Q: The target is the small subunit of bacterial exodeoxyribonuclease 7: MTKKPQRYIDAINEIEQIITEIENNELDVDDLTEKIRRASELLKFCKTKLRATEEEIQKIISDFEEDS

The starting binder is an antibody Fv: VH: EVQLVESGAEVKKPGASVKVSCKASGYTFTDYTMHWVRQAPGQRLEWMGWIIPFIGLKKYSQKFQDRVTITRDTSASTAYMELSSLRSEDTAIYYCARGGPIDDSDPISFFFNYADYWGQGTLVTVSS VL: QSALTQPASVSGSPGQSITISCTGTSSDFRYGGYVSWFQQHPGKAPKLMLYDVSKRPSGVSSRFSGSKSGNTASLTISGLQAEDEADYYCSSSPKIGSFVFGGGTKLTVL

The predicted pose of the binder on its target:
């Protein structure tokens, strides 16, 4: 029932939920492995999303400098 | 190349707080976790907590959770550890230690007891 | 928080092999093979020698090897050298991100 996140904040919230679930529940090895891989996937998504956003901001700043 | 440089030694009185900084260089600060570990004179290493600097998520050892605050400033590539309500038994060397990378092909090192580069240590002395 | 049990000291002669044990409970090793070993010379920060039971980080000599059987992890140093004289700590991760350290073992090279 896992899906790719669309928004940075949704990914962050799911990572926090995964870590909380691991800390509060006794998981077997298979459940733990699945949750760790999901958390790693979400962290990778966050990194990619943030980098793309920084590039967009730099482009906007550059355009402002020309108009100023 | 990879370096973790901690702030200088501190002398504090009981009841005070201390904040130790750990400036990272030679790598992308937000790609790795950061741990704080202390060592009292002649004693074993003692884990205090960790942070995922990229998202700001932090977790603390049960022993310290009421007194420790771990933060970071990603623009300065710096992690911080603040310990409040100091006691004489808090006299120790405080280390920051870099954990595993987010994008490693083995994500287990990111989440479990991996610490490849360590700061030089900050001596905090608590005396009356 | 529990602690892992290590012998207080071990000794060996140059060229010999020595083994340092690290014993915990099932809880201490809850997630299996997440055992690390650290070397610490006097006045220095710890250095990671092994992680995930037996993996060596880049730059660590193949003289250092690790294994685990049940609730006992082992660090073996072959071809013992004078510079191996140091304190050695094992650690496990009973919780995500955590380190539970052993009491440390002082290795003396005679």
């Amino acid at each position: 029932m896992t899906k790719k996140p669309q928004r940075y904040i949704d990914a962050i919230n799911e990572i926090e939920q995964i870590i909380t679930e691991i800390e509060n529940n006794e998981l077997d090895v298979d459940d733990l492995t699945e949750k760790i891989r999901r958390a790693s996937e979400l962290l990778k998504f966050c990194k990619t999303k943030l980098r793309a956003t920084e590039e967009e901001i730099q482009k906007i700043i550059s355009d402002f400098e020309e108009d100023s | 190349e990879v370096q973790l440089v901690e702030s200088g030694a501190e002398v504090k009185k009981p009841g005070a707080s201390v904040k130790v900084s750990c400036k990272a260089s030679g790598y992308t600060f937000t790609d790795y976790t950061m741990h704080w570990v202390r060592q009292a004179p002649g004693q074993r290493l003692e884990w205090m907590g960790w942070i995922i600097p990229f998202i700001g998520l932090k977790k603390y050892s049960q022993k310290f959770q009421d007194r420790v605050t771990i933060t970071r400033d990603t623009s300065a590539s710096t992690a911080y550890m603040e310990l409040s309500s100091l006691r004489s038994e808090d006299t120790a060397i405080y280390y920051c230690a870099r954990g595993g990378p987010i994008d490693d092909s083995d994500p287990i090192s990111f989440f479990f007891n991996y610490a490849d580069y360590w700061g030089q240590g900050t001596l905090v002395t608590v005396s009356s | 928080q529990s602690a892992l049990t290590q012998p207080a000291s071990v000794s060996g002669s140059p060229g010999q092999s020595i083994t340092i044990s690290c014993t915990g409970t099932s809880s201490d090793f809850r997630y299996g093979g997440y055992v690390s070993w650290f070397q610490q010379h006097p006045g220095k920060a710890p250095k990671l020698m092994l992680y995930d039971v037996s993996k060596r980080p880049s730059g660590v000599s193949s003289r250092f090897s690790g294994s685990k059987s049940g609730n006992t992890a082992s660090l073996t140093i072959s071809g013992l050298q004078a510079e191996d004289e140091a304190d050695y700590y094992c650690s496990s991760s009973p919780k995500i991100g955590s380190f539970v350290f052993g009491g440390g073992t002082k290795l003396t090279v005679l």

How does it sit?

A: The structures and binding effects described here all come from computation, not measurement. Numbering is sequential along each chain, and residues without a heavy-chain or light-chain label are the target's.

The Fv covers a mostly helical surface. In CDR-H2, heavy-chain Phe54, Ile55 and Leu57 lie against Ile12, Ile15, Glu16, Ile19, Cys46, Lys47 and Leu50. CDR-H3 covers Ile36, Ala39 and Leu43, while the light chain reaches Ile22, Asn25 and Leu32. Heavy-chain Asp31 and Asp103 form salt bridges with Lys47, and heavy-chain Lys59 forms one with Glu23.

Q: Heavy-chain Asp103 rests against Lys47 and pairs with its charge. Would D103L mature affinity?

A: No, predicted affinity stays flat. Leucine gives up the salt bridge and lies against Leu43, Lys44 and Lys47, so nonpolar contact may make up for it. The starting design stays.

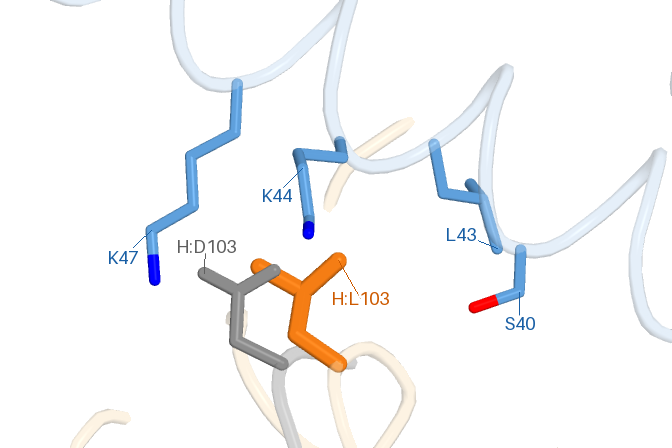
Heavy-chain D103L near Leu43, Lys44 and Lys47, with the old side chain gray, the new one orange and target residues blue. Dashes in these pictures mark polar contacts in a single prediction; the text goes by what most predictions agree on, which may be fewer bonds.

Q: Light-chain Tyr31 leans on Leu32. Would Y31Q disrupt binding?

A: No, modelled binding looks undisturbed. Glutamine touches Ile22 and hydrogen-bonds to the backbone of Ile22 and Asn25. Elsewhere, heavy-chain Asp104 gains a salt bridge to Lys44 as heavy-chain Asp103 loses its own. The trades seem to balance, and the swap is not kept.

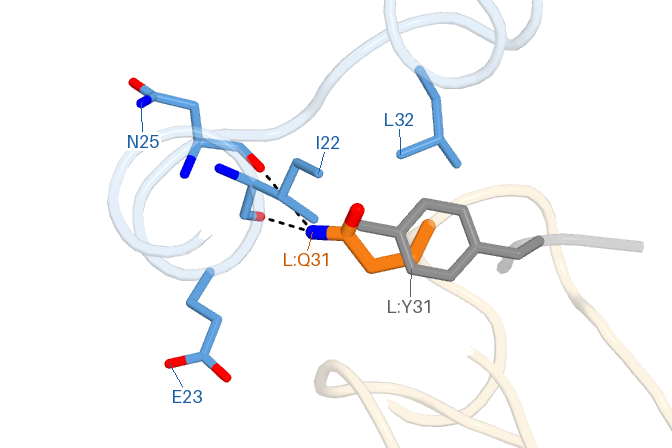
Light-chain Y31Q near Ile22, Asn25 and Leu32.

Q: Heavy-chain Ile55 touches Ile12 and Ile15, and light-chain Ile96 touches Ile22. With heavy-chain I55M and light-chain I96Y, is this candidate a worse binder?

A: Yes, it is predicted to bind worse, and it is dropped. It cannot be placed reliably on the target, so contacts offer no explanation, and either swap could be responsible.

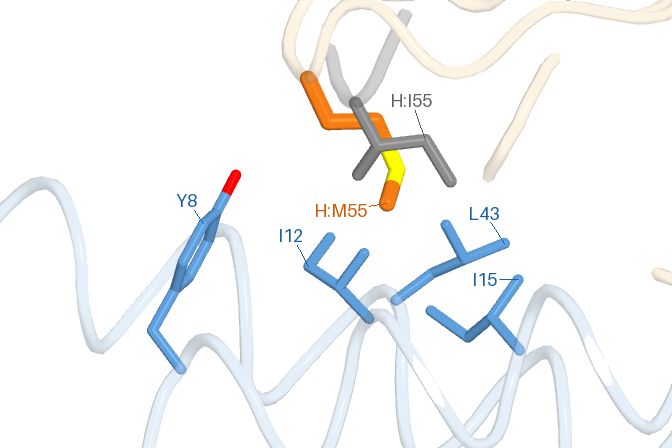
Heavy-chain I55M near Tyr8, Ile12, Ile15 and Leu43.

Q: Heavy-chain Asp103 still pairs with Lys47, while light-chain Lys95 has no lasting contact. How do heavy-chain D103E and light-chain K95R affect recognition?

A: Predicted recognition is essentially the same. Glutamate touches Lys47 without a salt bridge, and arginine only grazes Glu23. Again the original bridge looks dispensable. Neither swap is kept.

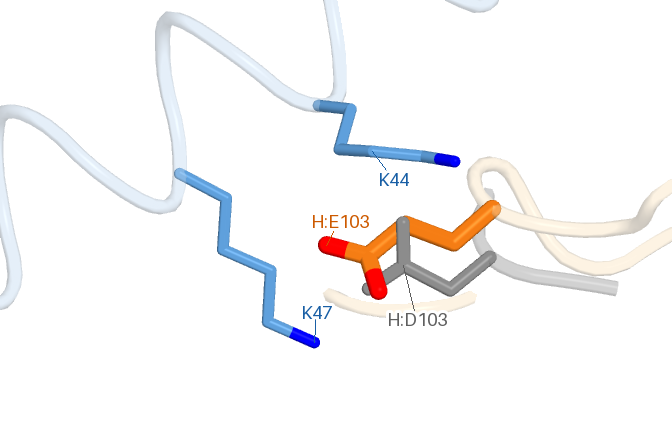
Heavy-chain D103E near Lys44 and Lys47.

Q: Heavy-chain Phe111 sits on Ile36 and Ala39. How would you characterise F111W?

A: Favourable: predicted binding improves, making this the best design so far. Tryptophan keeps those contacts, extends to Ile19 and Leu43, and hydrogen-bonds to Ser40. Its larger ring probably fills the hydrophobic surface between the helices better, while its NH offers a polar anchor.

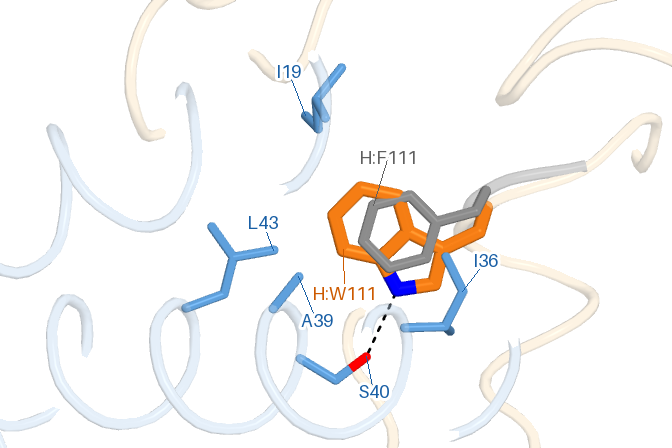
Heavy-chain F111W among Ile19, Ile36, Ala39, Ser40 and Leu43.

Q: Heavy-chain Phe112 now brushes Leu32 and Ile36. Light-chain Tyr31 touches Leu32 and bonds to the Ile22 backbone. With heavy-chain F112L and light-chain Y31H, is the complex more or less stable?

A: About equally stable in the prediction. Leucine makes no lasting contact, while histidine rests on Ile22 and Leu32 without the hydrogen bond. What is lost seems marginal, but neither swap goes forward.

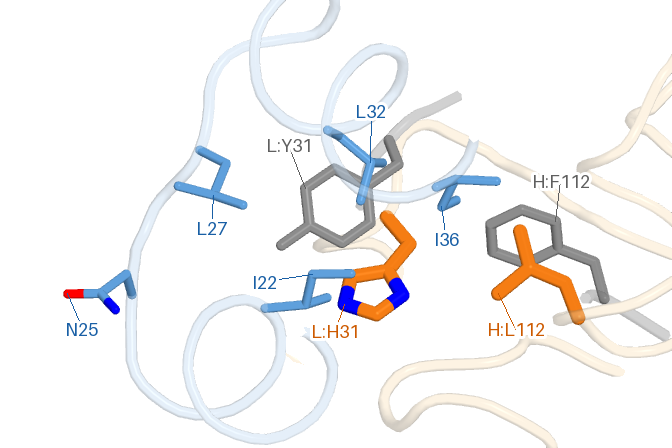
Light-chain Y31H and heavy-chain F112L near Ile22, Leu32 and Ile36.

Q: Heavy-chain Ala115, in CDR-H3, has no regular contact with the target. Is A115L an affinity-maturing swap?

A: No, it erodes predicted affinity and is discarded. Leucine does not engage the target either, and contacts gained elsewhere, such as heavy-chain Phe112 on Leu32, do not explain the decline. Extra bulk may disturb the base of the loop.

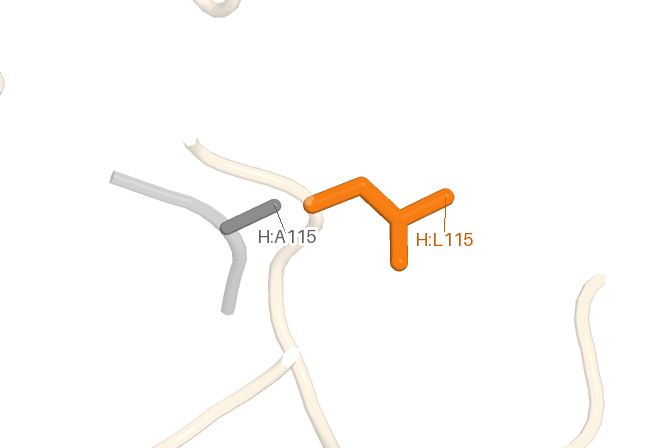
Heavy-chain A115L, with no target residue close enough to draw.

Q: Heavy-chain Asn113 also stays clear of the target. Would N113T disrupt binding?

A: Yes, modelled binding is weakened, so asparagine stays. Threonine is likewise out of contact, leaving no direct explanation. Asparagine may support a loop shape that a beta-branched residue suits less well.

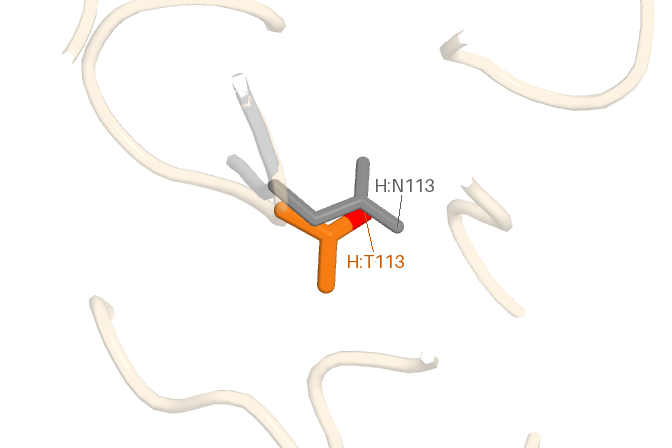
Heavy-chain N113T, with no target residue within drawing range.

Q: Heavy-chain Phe54 lies against Cys46, Lys47 and Leu50. Does F54K bind worse than the best design so far?

A: Yes, far worse by prediction, and it is rejected. No dependable pose emerges. A plausible reason is that lysine brings positive charge onto a largely nonpolar patch beside Lys47.

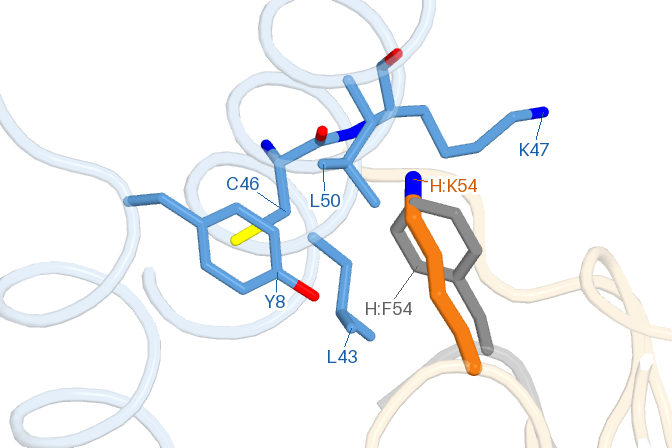
Heavy-chain F54K laid onto the earlier design's pose, near Cys46, Lys47 and Leu50.

Q: Heavy-chain Trp111 spans Ile19, Ile36, Ala39 and Leu43 and bonds to Ser40. What does W111Y do to recognition?

A: Predicted recognition suffers, so tryptophan stays. Tyrosine hydrogen-bonds to Ser40, including its backbone, but retains only Ile36 among the nonpolar partners. Hydrogen bonding apparently cannot replace that coverage.

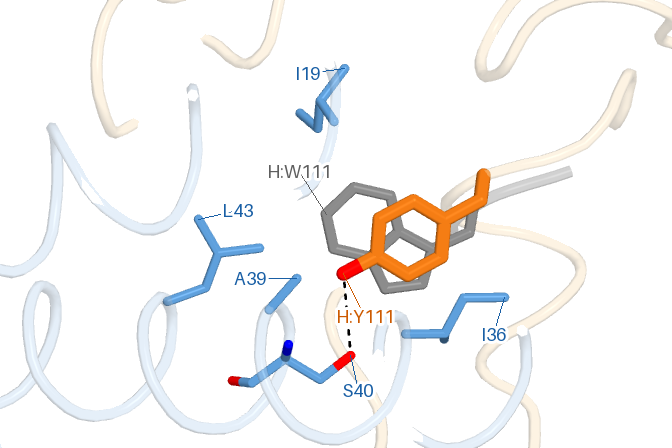
Heavy-chain W111Y among Ile19, Ile36, Ala39, Ser40 and Leu43.

Q: Heavy-chain Pro107 lightly touches Ile36 and Ser40. How would you describe the effect of P107T?

A: Strongly unfavourable: predicted binding falls sharply, and proline stays. The candidate has no trustworthy pose. Such light contacts hardly account for that, so proline's rigid backbone may be holding CDR-H3 in shape.

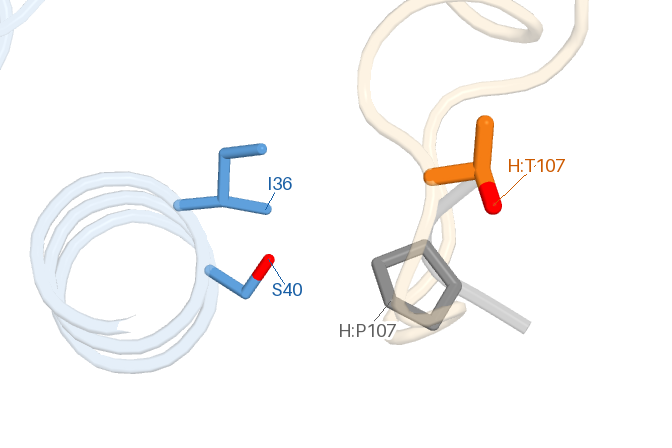
Heavy-chain P107T near Ile36 and Ser40.

Q: Next door, heavy-chain Ile108 makes no sustained target contact. Would I108S leave the complex more or less stable?

A: More stable, as computed, and this becomes the best design so far. Serine makes no sustained contact either, but heavy-chain Ile102 now reaches Lys44, and heavy-chain Asp104 touches Ser40 and forms a backbone hydrogen bond with Arg37. The small polar residue may let the loop settle closer.

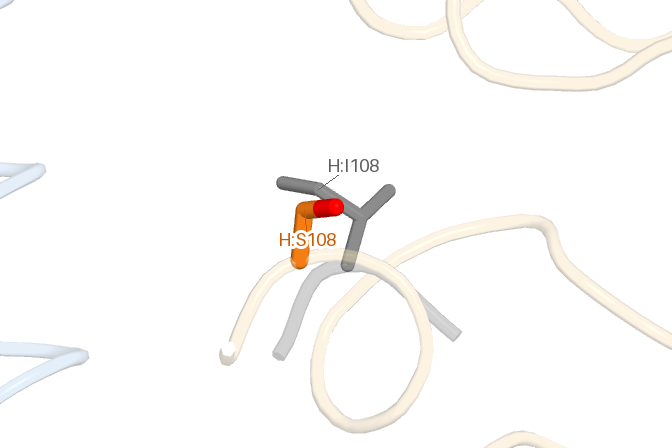
Heavy-chain I108S, with no target residue near enough to show.

Q: Heavy-chain Ile55 now rests on Ile12 and Leu43. Would I55Y count as affinity maturation?

A: No, computed affinity holds level, and isoleucine stays. Tyrosine has the same partners. Heavy-chain Phe54 gains Tyr8, while heavy-chain Asp104 loses its bond to Arg37. There seems to be room for a ring, but no reward.

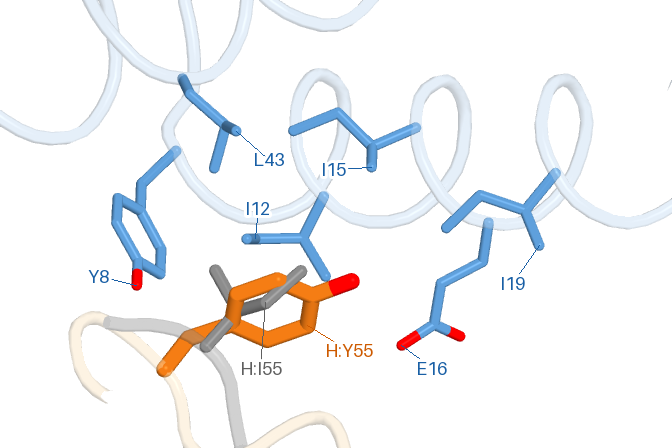
Heavy-chain I55Y near Tyr8, Ile12, Ile19 and Leu43.

Q: Heavy-chain Trp111 keeps its earlier contacts and now also bonds to the Ile36 backbone. Would W111F disrupt binding in this setting?

A: Yes, predicted binding weakens, and the swap is dropped. Phenylalanine touches Ile36, Ala39 and Leu43, but misses Ile19 and has no donor for the hydrogen bonds. Heavy-chain Asp104 also loses Arg37 and Glu41. Both reach and polarity probably matter.

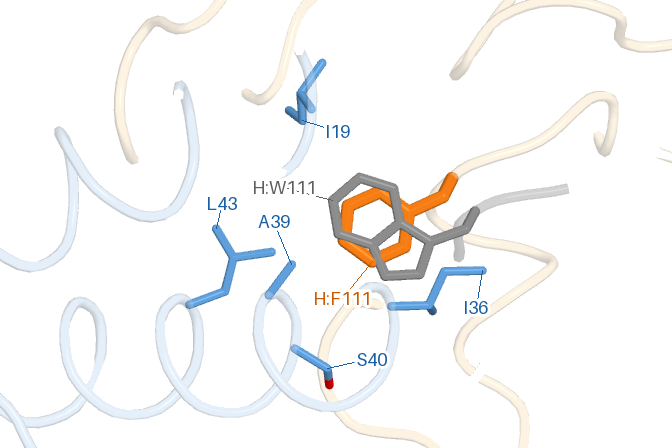
Heavy-chain W111F among Ile19, Ile36, Ala39, Ser40 and Leu43.

Q: Heavy-chain Phe54 covers Cys46, Lys47 and Leu50, and light-chain Ile96 now touches Ile19. Is the binder worse after heavy-chain F54V and light-chain I96V?

A: No, it is predicted to bind better and becomes the best design so far. Heavy-chain Val54 touches only Lys47, but heavy-chain Ile55 gains Tyr8 and Cys46. Light-chain Val96 meets Ile19, Ile22 and Glu23, with a backbone hydrogen bond to Glu23, and light-chain Arg30 bonds to the Glu23 backbone. Smaller nonpolar side chains may allow closer seating, though neither swap can be credited alone.

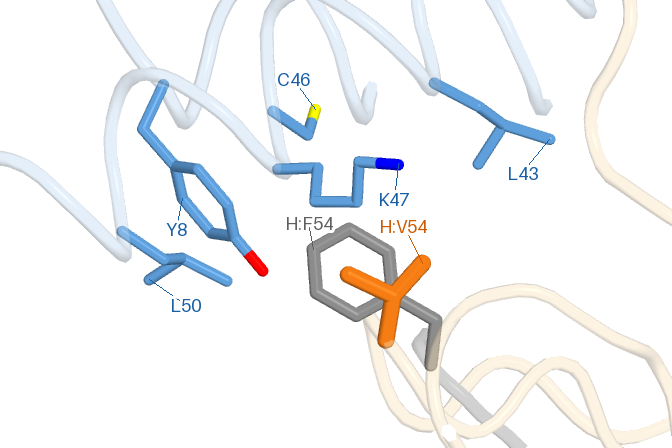
Heavy-chain F54V near Tyr8, Cys46, Lys47 and Leu50.

Q: With both valines in, heavy-chain Trp111 has the same nonpolar partners and bonds to Ile36 and Ser40. How does W111F affect recognition here?

A: Modelled recognition suffers again, and tryptophan is retained. Phenylalanine loses Ile19 and the hydrogen bonds. Heavy-chain Ile55 gains Ile15, but heavy-chain Asp104 leaves Ser40 and Glu41, and heavy-chain Pro107 leaves Arg37. Tryptophan may help seat the surrounding loop too.

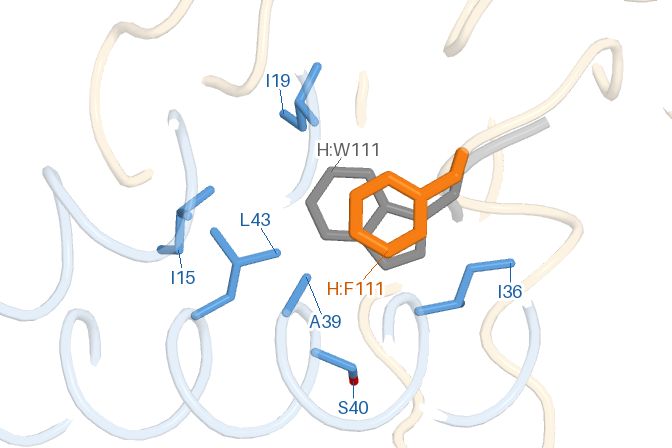
Heavy-chain W111F near Ile15, Ile19, Ile36, Ser40 and Leu43.

Q: Light-chain Tyr31 touches Ile22 and Leu32 and bonds to the Ile22 backbone. How would you characterise Y31W?

A: Neutral: predicted binding is about unchanged, so tyrosine stays. Tryptophan adds Leu27 and Val29 but gives up the hydrogen bond, and light-chain Arg30 trades its backbone bonds to Glu23 and Asn25 for a different bond to Asn25. Wider coverage may merely offset those losses.

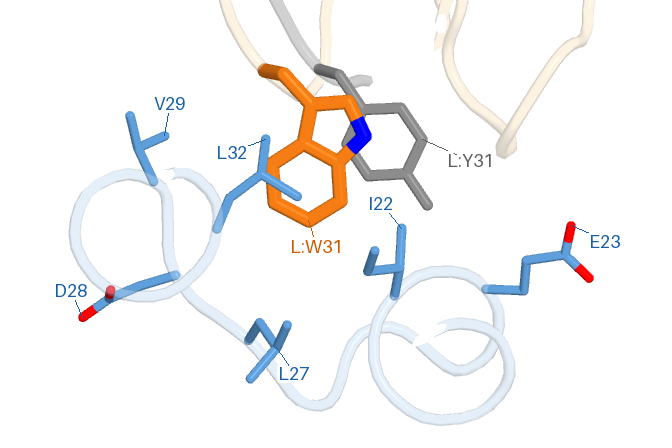
Light-chain Y31W near Ile22, Leu27, Val29 and Leu32.

Q: Heavy-chain Ile102 lies on Leu43 and Lys44, and light-chain Tyr31 is as before, on Ile22 and Leu32. Would heavy-chain I102Y with light-chain Y31R make the complex more or less stable?

A: Predicted stability is about equal, and neither is adopted. The new tyrosine adds Ser40, while arginine preserves the old contacts and backbone bond. Salt bridges form from heavy-chain Lys59 to Glu16 and heavy-chain Asp103 to Lys44, but heavy-chain Leu57 leaves Ile19 and heavy-chain Asp104 leaves Ser40 and Glu41. These shifts seem to cancel.

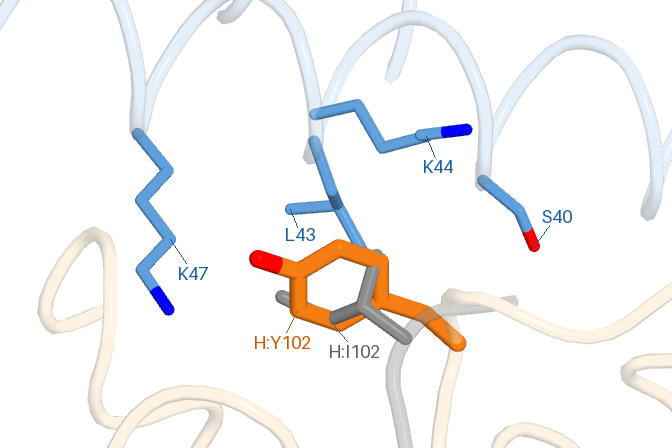
Heavy-chain I102Y near Ser40, Leu43, Lys44 and Lys47.

Q: Which design comes out best overall?

A: The one carrying heavy-chain F54V, I108S and F111W with light-chain I96V. It is predicted to bind far better than the start, with moderate confidence in the modelled interface.

Its sequence is: VH: EVQLVESGAEVKKPGASVKVSCKASGYTFTDYTMHWVRQAPGQRLEWMGWIIPVIGLKKYSQKFQDRVTITRDTSASTAYMELSSLRSEDTAIYYCARGGPIDDSDPSSFWFNYADYWGQGTLVTVSS VL: QSALTQPASVSGSPGQSITISCTGTSSDFRYGGYVSWFQQHPGKAPKLMLYDVSKRPSGVSSRFSGSKSGNTASLTISGLQAEDEADYYCSSSPKVGSFVFGGGTKLTVL

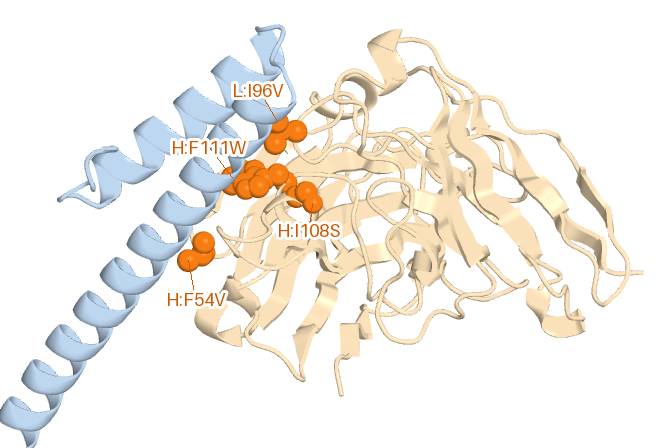
The final complex, target pale blue and binder pale orange, with side chains that differ from the start as orange spheres.

Q: What does this target want from a binder?

A: The predictions favour covering the hydrophobic surface of Ile19, Ile36, Ala39 and Leu43 with tryptophan at heavy-chain 111, which also bonds to Ser40 and the Ile36 backbone. Phenylalanine and tyrosine both fall short. Around it, nonpolar heavy-chain Ile55, Leu57, Ile102 and Phe110 extend the coverage, and valines at heavy-chain 54 and light-chain 96 are favoured as a pair.

Within CDR-H3, the predictions favour proline at 107, serine over isoleucine at 108, asparagine at 113 and alanine at 115, probably for loop shape. At the rim, heavy-chain Asp31 and Asp104 pair with Lys47 and Lys44, while heavy-chain 103 and light-chain 31 accept varied side chains with no predicted gain.

The swaps to avoid, by these predictions, are above all lysine at heavy-chain 54 and threonine at 107, followed by smaller rings at 111, threonine at 113, leucine at 115, and heavy-chain Met55 combined with light-chain Tyr96.